The binder, an antibody Fv, covers a mostly helical surface of the DUF2019 domain-containing protein from Afipia carboxidovorans, where charged and nonpolar side chains mingle beside a loop.

Target: MNALQNMTVEELVQLFSEITAKQGDALRHYKIQQYKKLFAQMMGVANELKSRPGDQRRALMVLYEHPLPKVRLMAAHMTLALAYPAARAVIQNIVDKKEWPFAGDAGMTLDNLDSGFYKPT

Starting design: VH: QVQLVESGGGLVQPGGSLRLSCAASGFTFSKYAMSWVRQAPGKGLEWVSAIGAFLGTTYYADSVKGRFTISRDNSKNTLYLQMNSLRAEDTAVYYCARDKGPVGPFTGLDVWGQGTLVTVSS VL: QSALTQPASVSGSPGQSITISCTGTSSDVGNEYSVSWYQQHPGKAPKLMIYGVSKRPSGVSNRFSGSKSGNTASLTISGLQAGDEADYYCSSLASNELGSVFGTGTKVEIK

A model of the two together, with the target as the first chain:
Amino acid sequence: MNALQNMTVEELVQLFSEITAKQGDALRHYKIQQYKKLFAQMMGVANELKSRPGDQRRALMVLYEHPLPKVRLMAAHMTLALAYPAARAVIQNIVDKKEWPFAGDAGMTLDNLDSGFYKPT
Amino acid sequence: QVQLVESGGGLVQPGGSLRLSCAASGFTFSKYAMSWVRQAPGKGLEWVSAIGAFLGTTYYADSVKGRFTISRDNSKNTLYLQMNSLRAEDTAVYYCARDKGPVGPFTGLDVWGQGTLVTVSS
Amino acid sequence: QSALTQPASVSGSPGQSITISCTGTSSDVGNEYSVSWYQQHPGKAPKLMIYGVSKRPSGVSNRFSGSKSGNTASLTISGLQAGDEADYYCSSLASNELGSVFGTGTKVEIK
């Protein structure tokens, strides 16, 4: 993969969606080392978007309507600091629609947001 | 203009192999997830396989898993389907299709080729 | 086998509205983002008419609308015209989230 800094925002959003889709498969099949690698790759993409003028993580909001719940969940996580009401609603919807296995993590995220334990940046 | 053109279909005996190609033009092929969809004569649509744009993650219907392999060559703007261990029930028109952007896979197939016929005689 | 069930045919008169249903288990039609509808004329490739349950691609007439209630998605064609006579397929994310499934298909006939 070429350096992330050479990719457009649109390409980074597409890459983010493919990484997080594969995270869902990795979790479903208990591929823990693959999941950790994918998590690091996801954070690399998010940090590249964050470092661009105007904090381009906002572009991940197009993923709020992605068919795969893991993609929606992680896009919401990365945008909580930028668009809290919309990102929170995405996380809440995963809980409300009972989209297992991710509904558990989504519920815990909401609890940690409400308690103040999780402070998005 | 945005276009997908399939080729490589033909007549093959059960147990045989065939490789389909799909040439893309008029758009930045490397940015899009792609799918193969087939349609047996007089029957409905059946999704076969998909491939991601950047990670190359592959997906297969249970009916073809282990026998078919999807691949892409972004430098040639070409999608491929390698079909092995062919069976009579694989007889169909095979379509190449683009998953709509900006994000795939599975967001909707917005560009389709004209299809190529694969016949597995039994 | 497809896990999404559609009626084999639906008919209507010119100018009327018709609705095509697409029903699966909650997993197969299970979220508001994953339903698409395709139109296919004889001998032609399918055309995307609706994605994300209710969204129309550019160039698709507003006579076509989509909706979802529970485990059933619906395509409604208003102002029925001769050119609408075709086969229609729904599609959704598979229950294991590792692929797509198509519905059984509905032939729309103009009488």

Structures and outcomes here are all computed, so read each binding effect as a prediction. Numbering is sequential along each chain. Binder residues are marked heavy or light; the rest are the target's. Each step starts from, and is compared with, the best design so far.

Problem: Should I prioritize heavy p.Tyr59Glu / light p.Tyr33Leu?

Solution: No; predicted binding falls sharply. Light Tyr33 rests against Glu65 and Arg72, while heavy Tyr59 only grazes Ala21. The variant cannot be placed reliably, so contacts cannot apportion the blame.

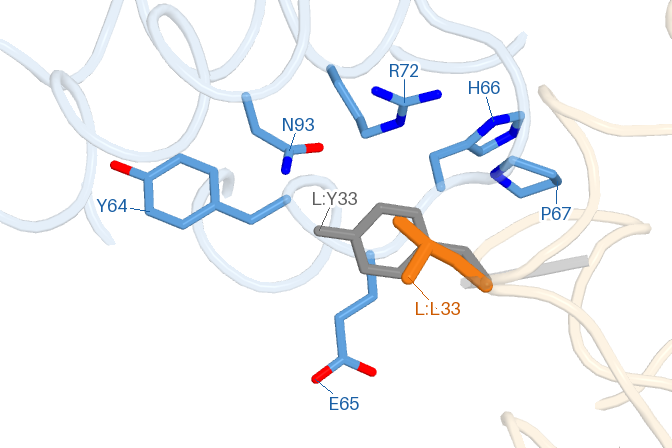
Light p.Tyr33Leu is shown with the old side chain gray, the new one orange and target residues, including Glu65 and Arg72, blue. Only one of the repeated predictions is pictured each time, with dashes for its possible hydrogen bonds; the text counts only contacts that most of the models share.

Problem: What is the net effect of heavy p.Tyr59Asp / heavy p.Phe106Leu / light p.Tyr33Lys / light p.Leu98Ile?

Solution: A large predicted loss in binding, with no trustworthy pose. Light Lys33 might be repelled by Arg72, but the mutations near Ala21, Pro67 and Asp25 could also matter.

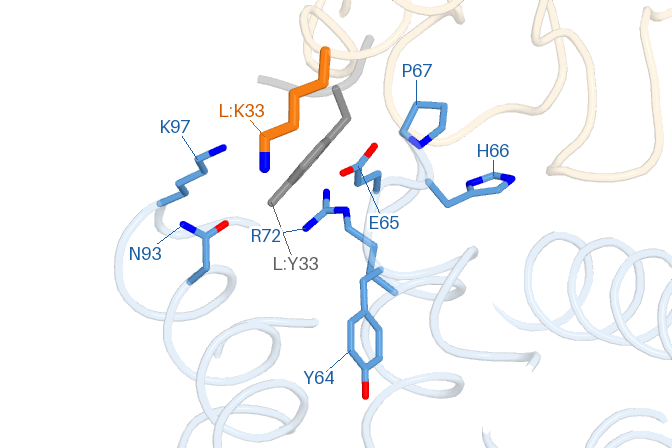
Light p.Tyr33Lys is shown with Glu65, Arg72 and Lys97.

Problem: Does heavy p.Pro105Asp / heavy p.Phe106Ile hurt binding?

Solution: Yes, in the model. The old CDR-H3 residues brush His66, Pro67 and Leu68; neither replacement keeps a lasting contact, and heavy Thr107 leaves Pro67. The rings may help shape the binder's loop.

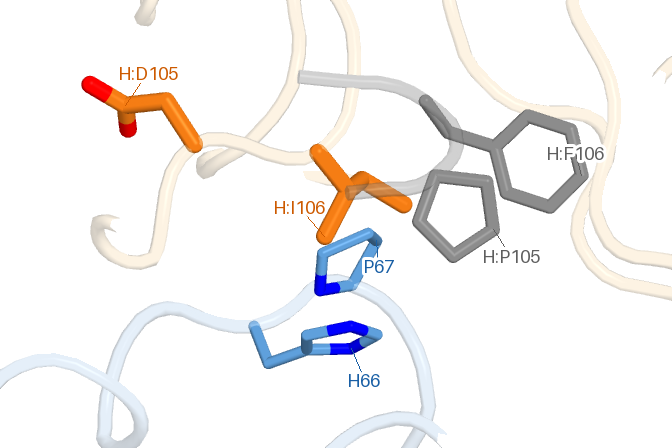
Heavy p.Pro105Asp / heavy p.Phe106Ile is shown by His66 and Pro67, with the old binder laid onto the new pose.

Problem: Does heavy p.Gly52Leu damage binding to the target?

Solution: It doesn't; predicted binding improves, and the mutation is kept. Glycine scarcely reaches Glu18, whereas leucine lies against it, probably filling space beside CDR-H2. Heavy Val103 also trades packing on His66 for a backbone hydrogen bond.

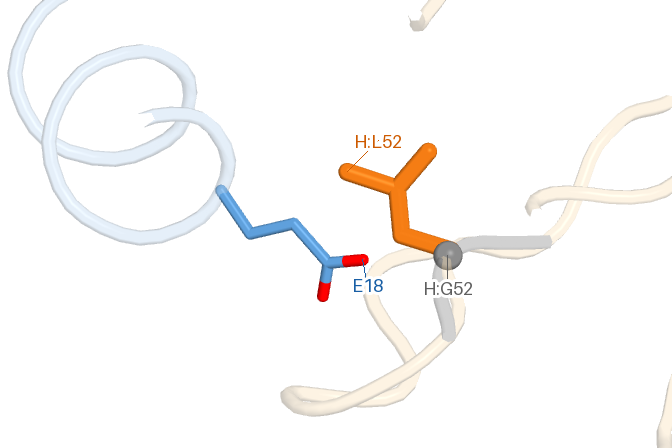
Heavy p.Gly52Leu is shown with Glu18.

Problem: Should heavy p.Asp99Glu / heavy p.Val103Pro go into affinity maturation?

Solution: Yes; the pair boosts modelled binding and carries forward. Heavy Pro103, lacking an amide hydrogen, loses the bond to His66 but nestles against Glu65 and His66, and light Tyr33 gains His66 and Pro67. Heavy position 99 has no stable contact either way, though it could act indirectly.

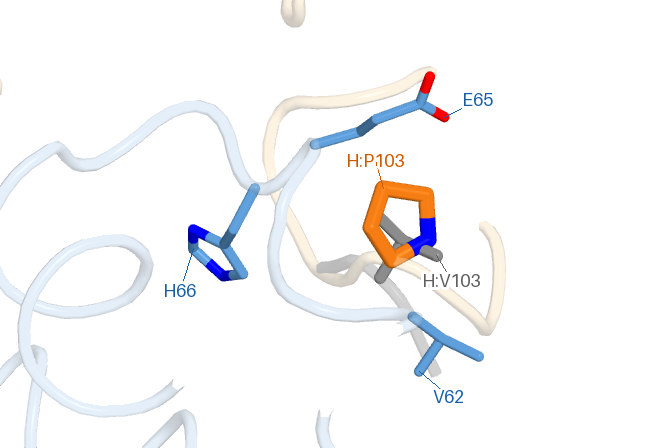
Heavy p.Val103Pro is shown with Val62, Glu65 and His66.

Problem: Does heavy p.Tyr32Phe / heavy p.Phe54Ile deserve priority?

Solution: Not particularly; predicted binding is about the same, so the pair is set aside. As the pose shifts, heavy Ile54 keeps Gln14, Leu15 and Glu18 but swaps Met7 and Glu11 for Met1, suggesting the ring is dispensable. Heavy position 32 still has no firm contact.

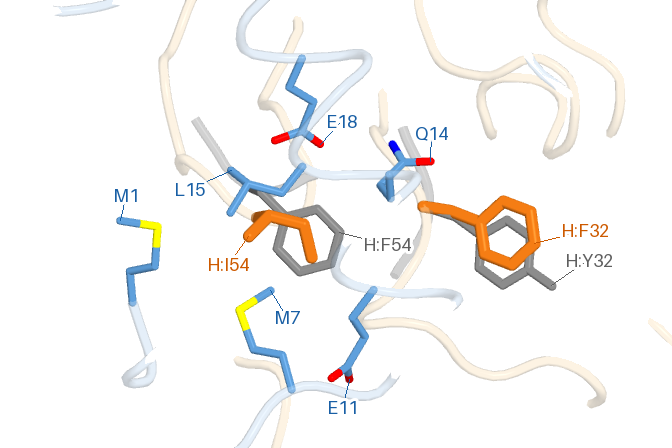
Heavy p.Tyr32Phe / heavy p.Phe54Ile is shown with Gln14, Leu15 and Glu18.

Problem: What is the net effect of light p.Asn31Thr / light p.Tyr33Leu?

Solution: A large loss in computed binding. Light Thr31 drops the hydrogen bond to the Pro67 backbone. Light Leu33 retains Glu65 and Arg72 but loses His66, Pro67 and tyrosine's hydrogen bond to Asn93. Either mutation could be responsible.

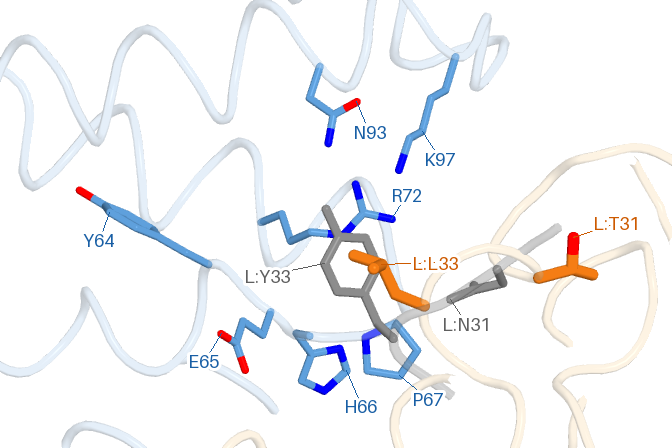
Light p.Asn31Thr / light p.Tyr33Leu is shown with Glu65, Pro67, Arg72 and Asn93.

Problem: Does heavy p.Leu55Ile / heavy p.Phe106Tyr hurt binding?

Solution: Yes, the prediction is far worse. Heavy Ile55 keeps Glu18 and Ile19 but exchanges Leu15 for Lys22, while heavy Tyr106 adds Leu68 to Pro67. Lost nonpolar packing on Leu15 is a plausible cause, as is the added hydroxyl.

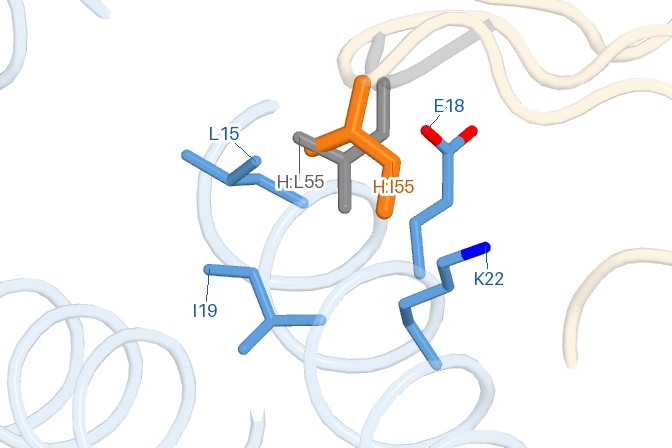
Heavy p.Leu55Ile is shown with Leu15, Glu18, Ile19 and Lys22.

Problem: Does heavy p.Thr57Asp damage binding?

Solution: It does; predicted binding suffers. Aspartate turns a glancing contact with Lys22 into a salt bridge, but light Glu97 loses Leu68 and its own bridge to Arg28. That trade may cost more than it gains.

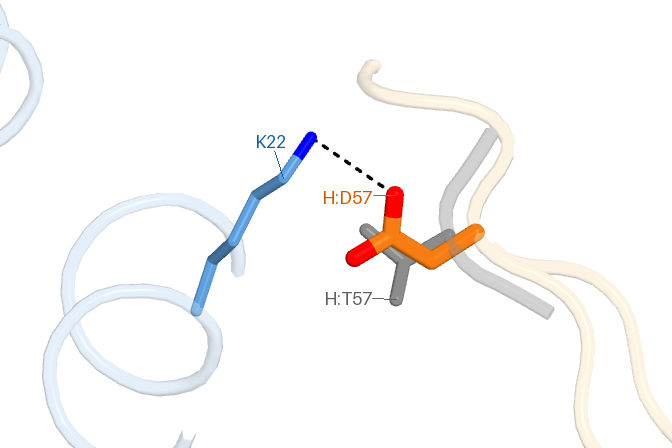
Heavy p.Thr57Asp is shown with Lys22.

Problem: Should light p.Tyr33Val go into affinity maturation?

Solution: No; it undermines modelled binding. Valine holds only Glu65, giving up His66, Pro67, Arg72 and the Asn93 hydrogen bond, and light Glu97 loses its Arg28 bridge. The site seems to need tyrosine's reach and perhaps its hydroxyl.

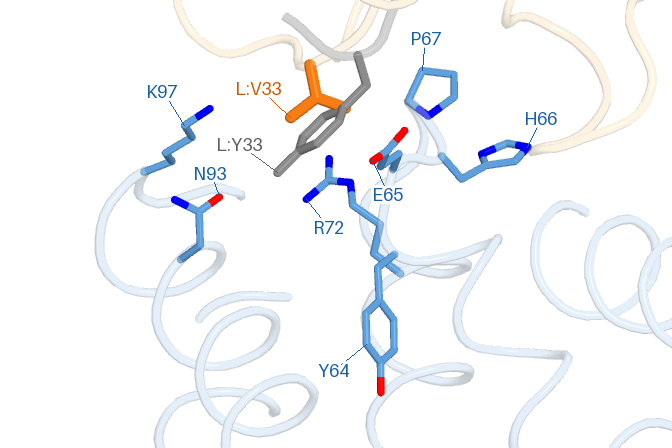
Light p.Tyr33Val is shown with Glu65, His66, Pro67, Arg72 and Asn93.

Problem: Should I prioritize heavy p.Phe54Tyr / heavy p.Leu55His / heavy p.Thr57Gln / light p.Tyr33Asn?

Solution: No; predicted binding falls steeply. More polar residues replace those covering Leu15 and Ile19, and the ring against Arg72 disappears. Without a dependable pose, the cause remains uncertain.

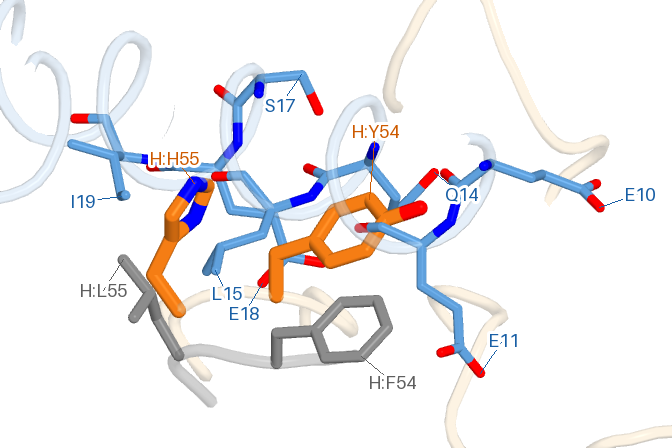
Heavy p.Phe54Tyr / heavy p.Leu55His is laid onto the earlier design's pose beside Leu15, Glu18 and Ile19.

Problem: What is the net effect of heavy p.Gly104Pro / light p.Leu93Tyr?

Solution: A predicted loss in binding. Heavy position 104 goes from skimming His66 to meeting Val13 and Gln14, the pose shifts, and heavy Pro103 leaves Glu65 and His66. Light Tyr93 touches Pro67 as leucine does. Either proline's stiffness or tyrosine's bulk might displace the binder.

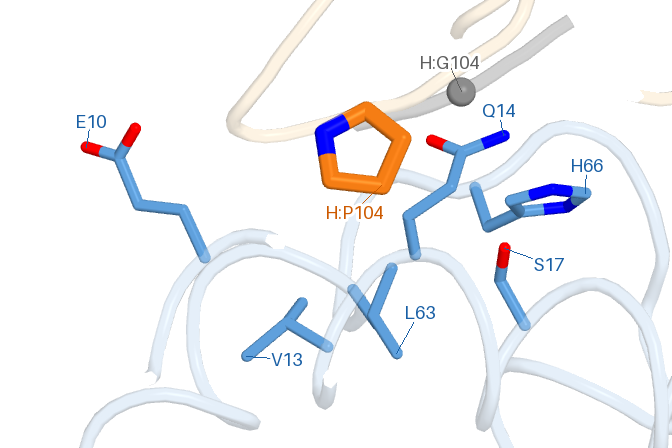
Heavy p.Gly104Pro is shown with Val13, Gln14 and His66.

Problem: Does heavy p.Pro102Leu hurt binding?

Solution: No, computed binding is essentially unchanged, and the proline stays. Leucine reaches Glu10 and Val13 instead of Val62. Gains elsewhere at Lys22 may offset losses at Glu65 and Pro67.

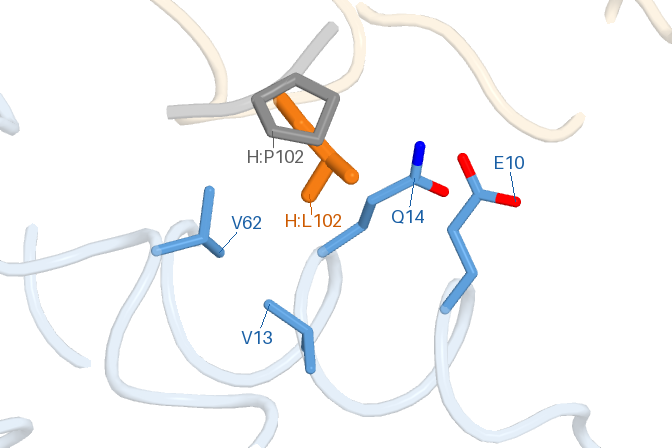
Heavy p.Pro102Leu is shown with Glu10, Val13 and Val62.

Problem: Does heavy p.Tyr32Phe / heavy p.Phe54Ile / heavy p.Pro103Tyr / light p.Leu98Ser damage binding?

Solution: It doesn't; predicted binding improves, making this the best design so far. Heavy Tyr103 leaves Glu65, spreads across Val13, Gln14, Val62 and Leu63, and restores the backbone bond to His66. Its neighbours gain backbone bonds to Gln14 and His66. Heavy Ile54 sheds Met7 and Glu11, heavy Phe32 just grazes Gln14, and light position 98 remains without a lasting contact. The first two mutations are neutral as a pair, so a broad ring on this largely nonpolar patch is a plausible explanation, but no variant isolates it.

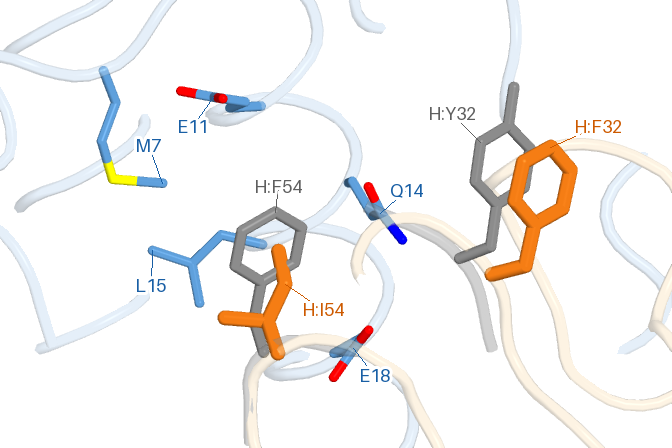
Heavy p.Tyr32Phe / heavy p.Phe54Ile is shown with Met7, Glu11, Gln14, Leu15 and Glu18.

Problem: Should heavy p.Leu55Glu go into affinity maturation?

Solution: No; it severely undermines predicted binding. Glutamate keeps the backbone bond to Glu18 and still meets Glu18 and Ile19, but loses Leu15, as isoleucine does. Its negative charge beside Glu18 probably adds to the cost.

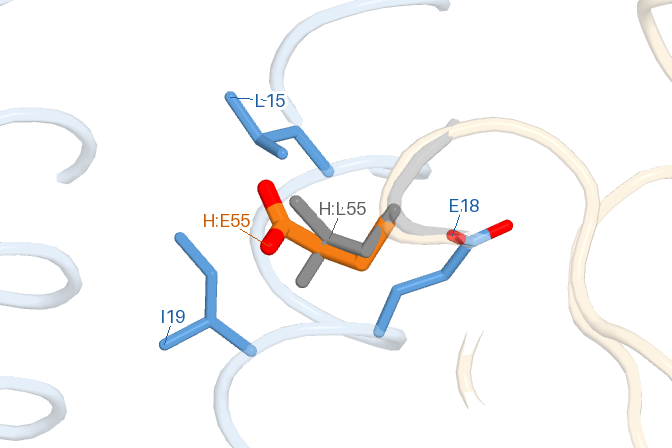
Heavy p.Leu55Glu is shown with Leu15, Glu18 and Ile19.

The best design overall carries heavy p.Tyr32Phe / heavy p.Gly52Leu / heavy p.Phe54Ile / heavy p.Asp99Glu / heavy p.Val103Tyr / light p.Leu98Ser. It is predicted to bind far better than the start, with a confidently modelled interface.

Final design: VH: QVQLVESGGGLVQPGGSLRLSCAASGFTFSKFAMSWVRQAPGKGLEWVSAILAILGTTYYADSVKGRFTISRDNSKNTLYLQMNSLRAEDTAVYYCAREKGPYGPFTGLDVWGQGTLVTVSS VL: QSALTQPASVSGSPGQSITISCTGTSSDVGNEYSVSWYQQHPGKAPKLMIYGVSKRPSGVSNRFSGSKSGNTASLTISGLQAGDEADYYCSSLASNESGSVFGTGTKVEIK

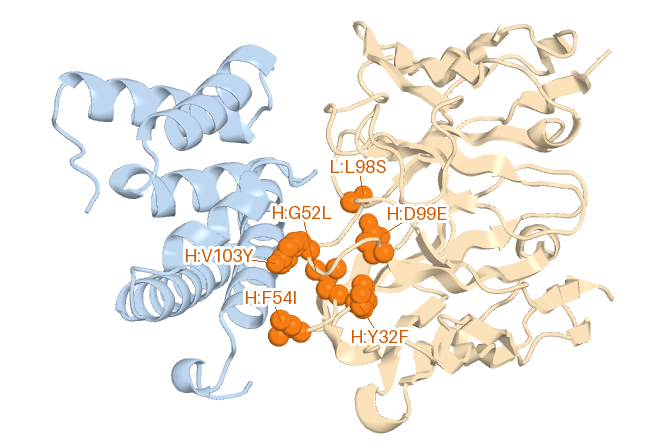
The whole final complex shows the target pale blue, the binder pale orange and side chains that differ from the start as orange spheres.

Around Leu15, Glu18 and Ile19, the predictions favor nonpolar side chains: leucine at heavy 52 and 55, and isoleucine or phenylalanine at heavy 54, with the CDR-H2 backbone bonding to Glu18. More tentatively, they favor tyrosine at heavy 103, spanning Val13 to Leu63. Along the target's loop, they favor keeping light Tyr33, hydrogen-bonding light Asn31, and heavy Gly104, Pro105 and Phe106, flanked by salt bridges from light Lys55 to Glu65 and light Glu97 to Arg28. They disfavor smaller side chains at light 33 and acidic ones at heavy 55 or 57, even when a new salt bridge forms.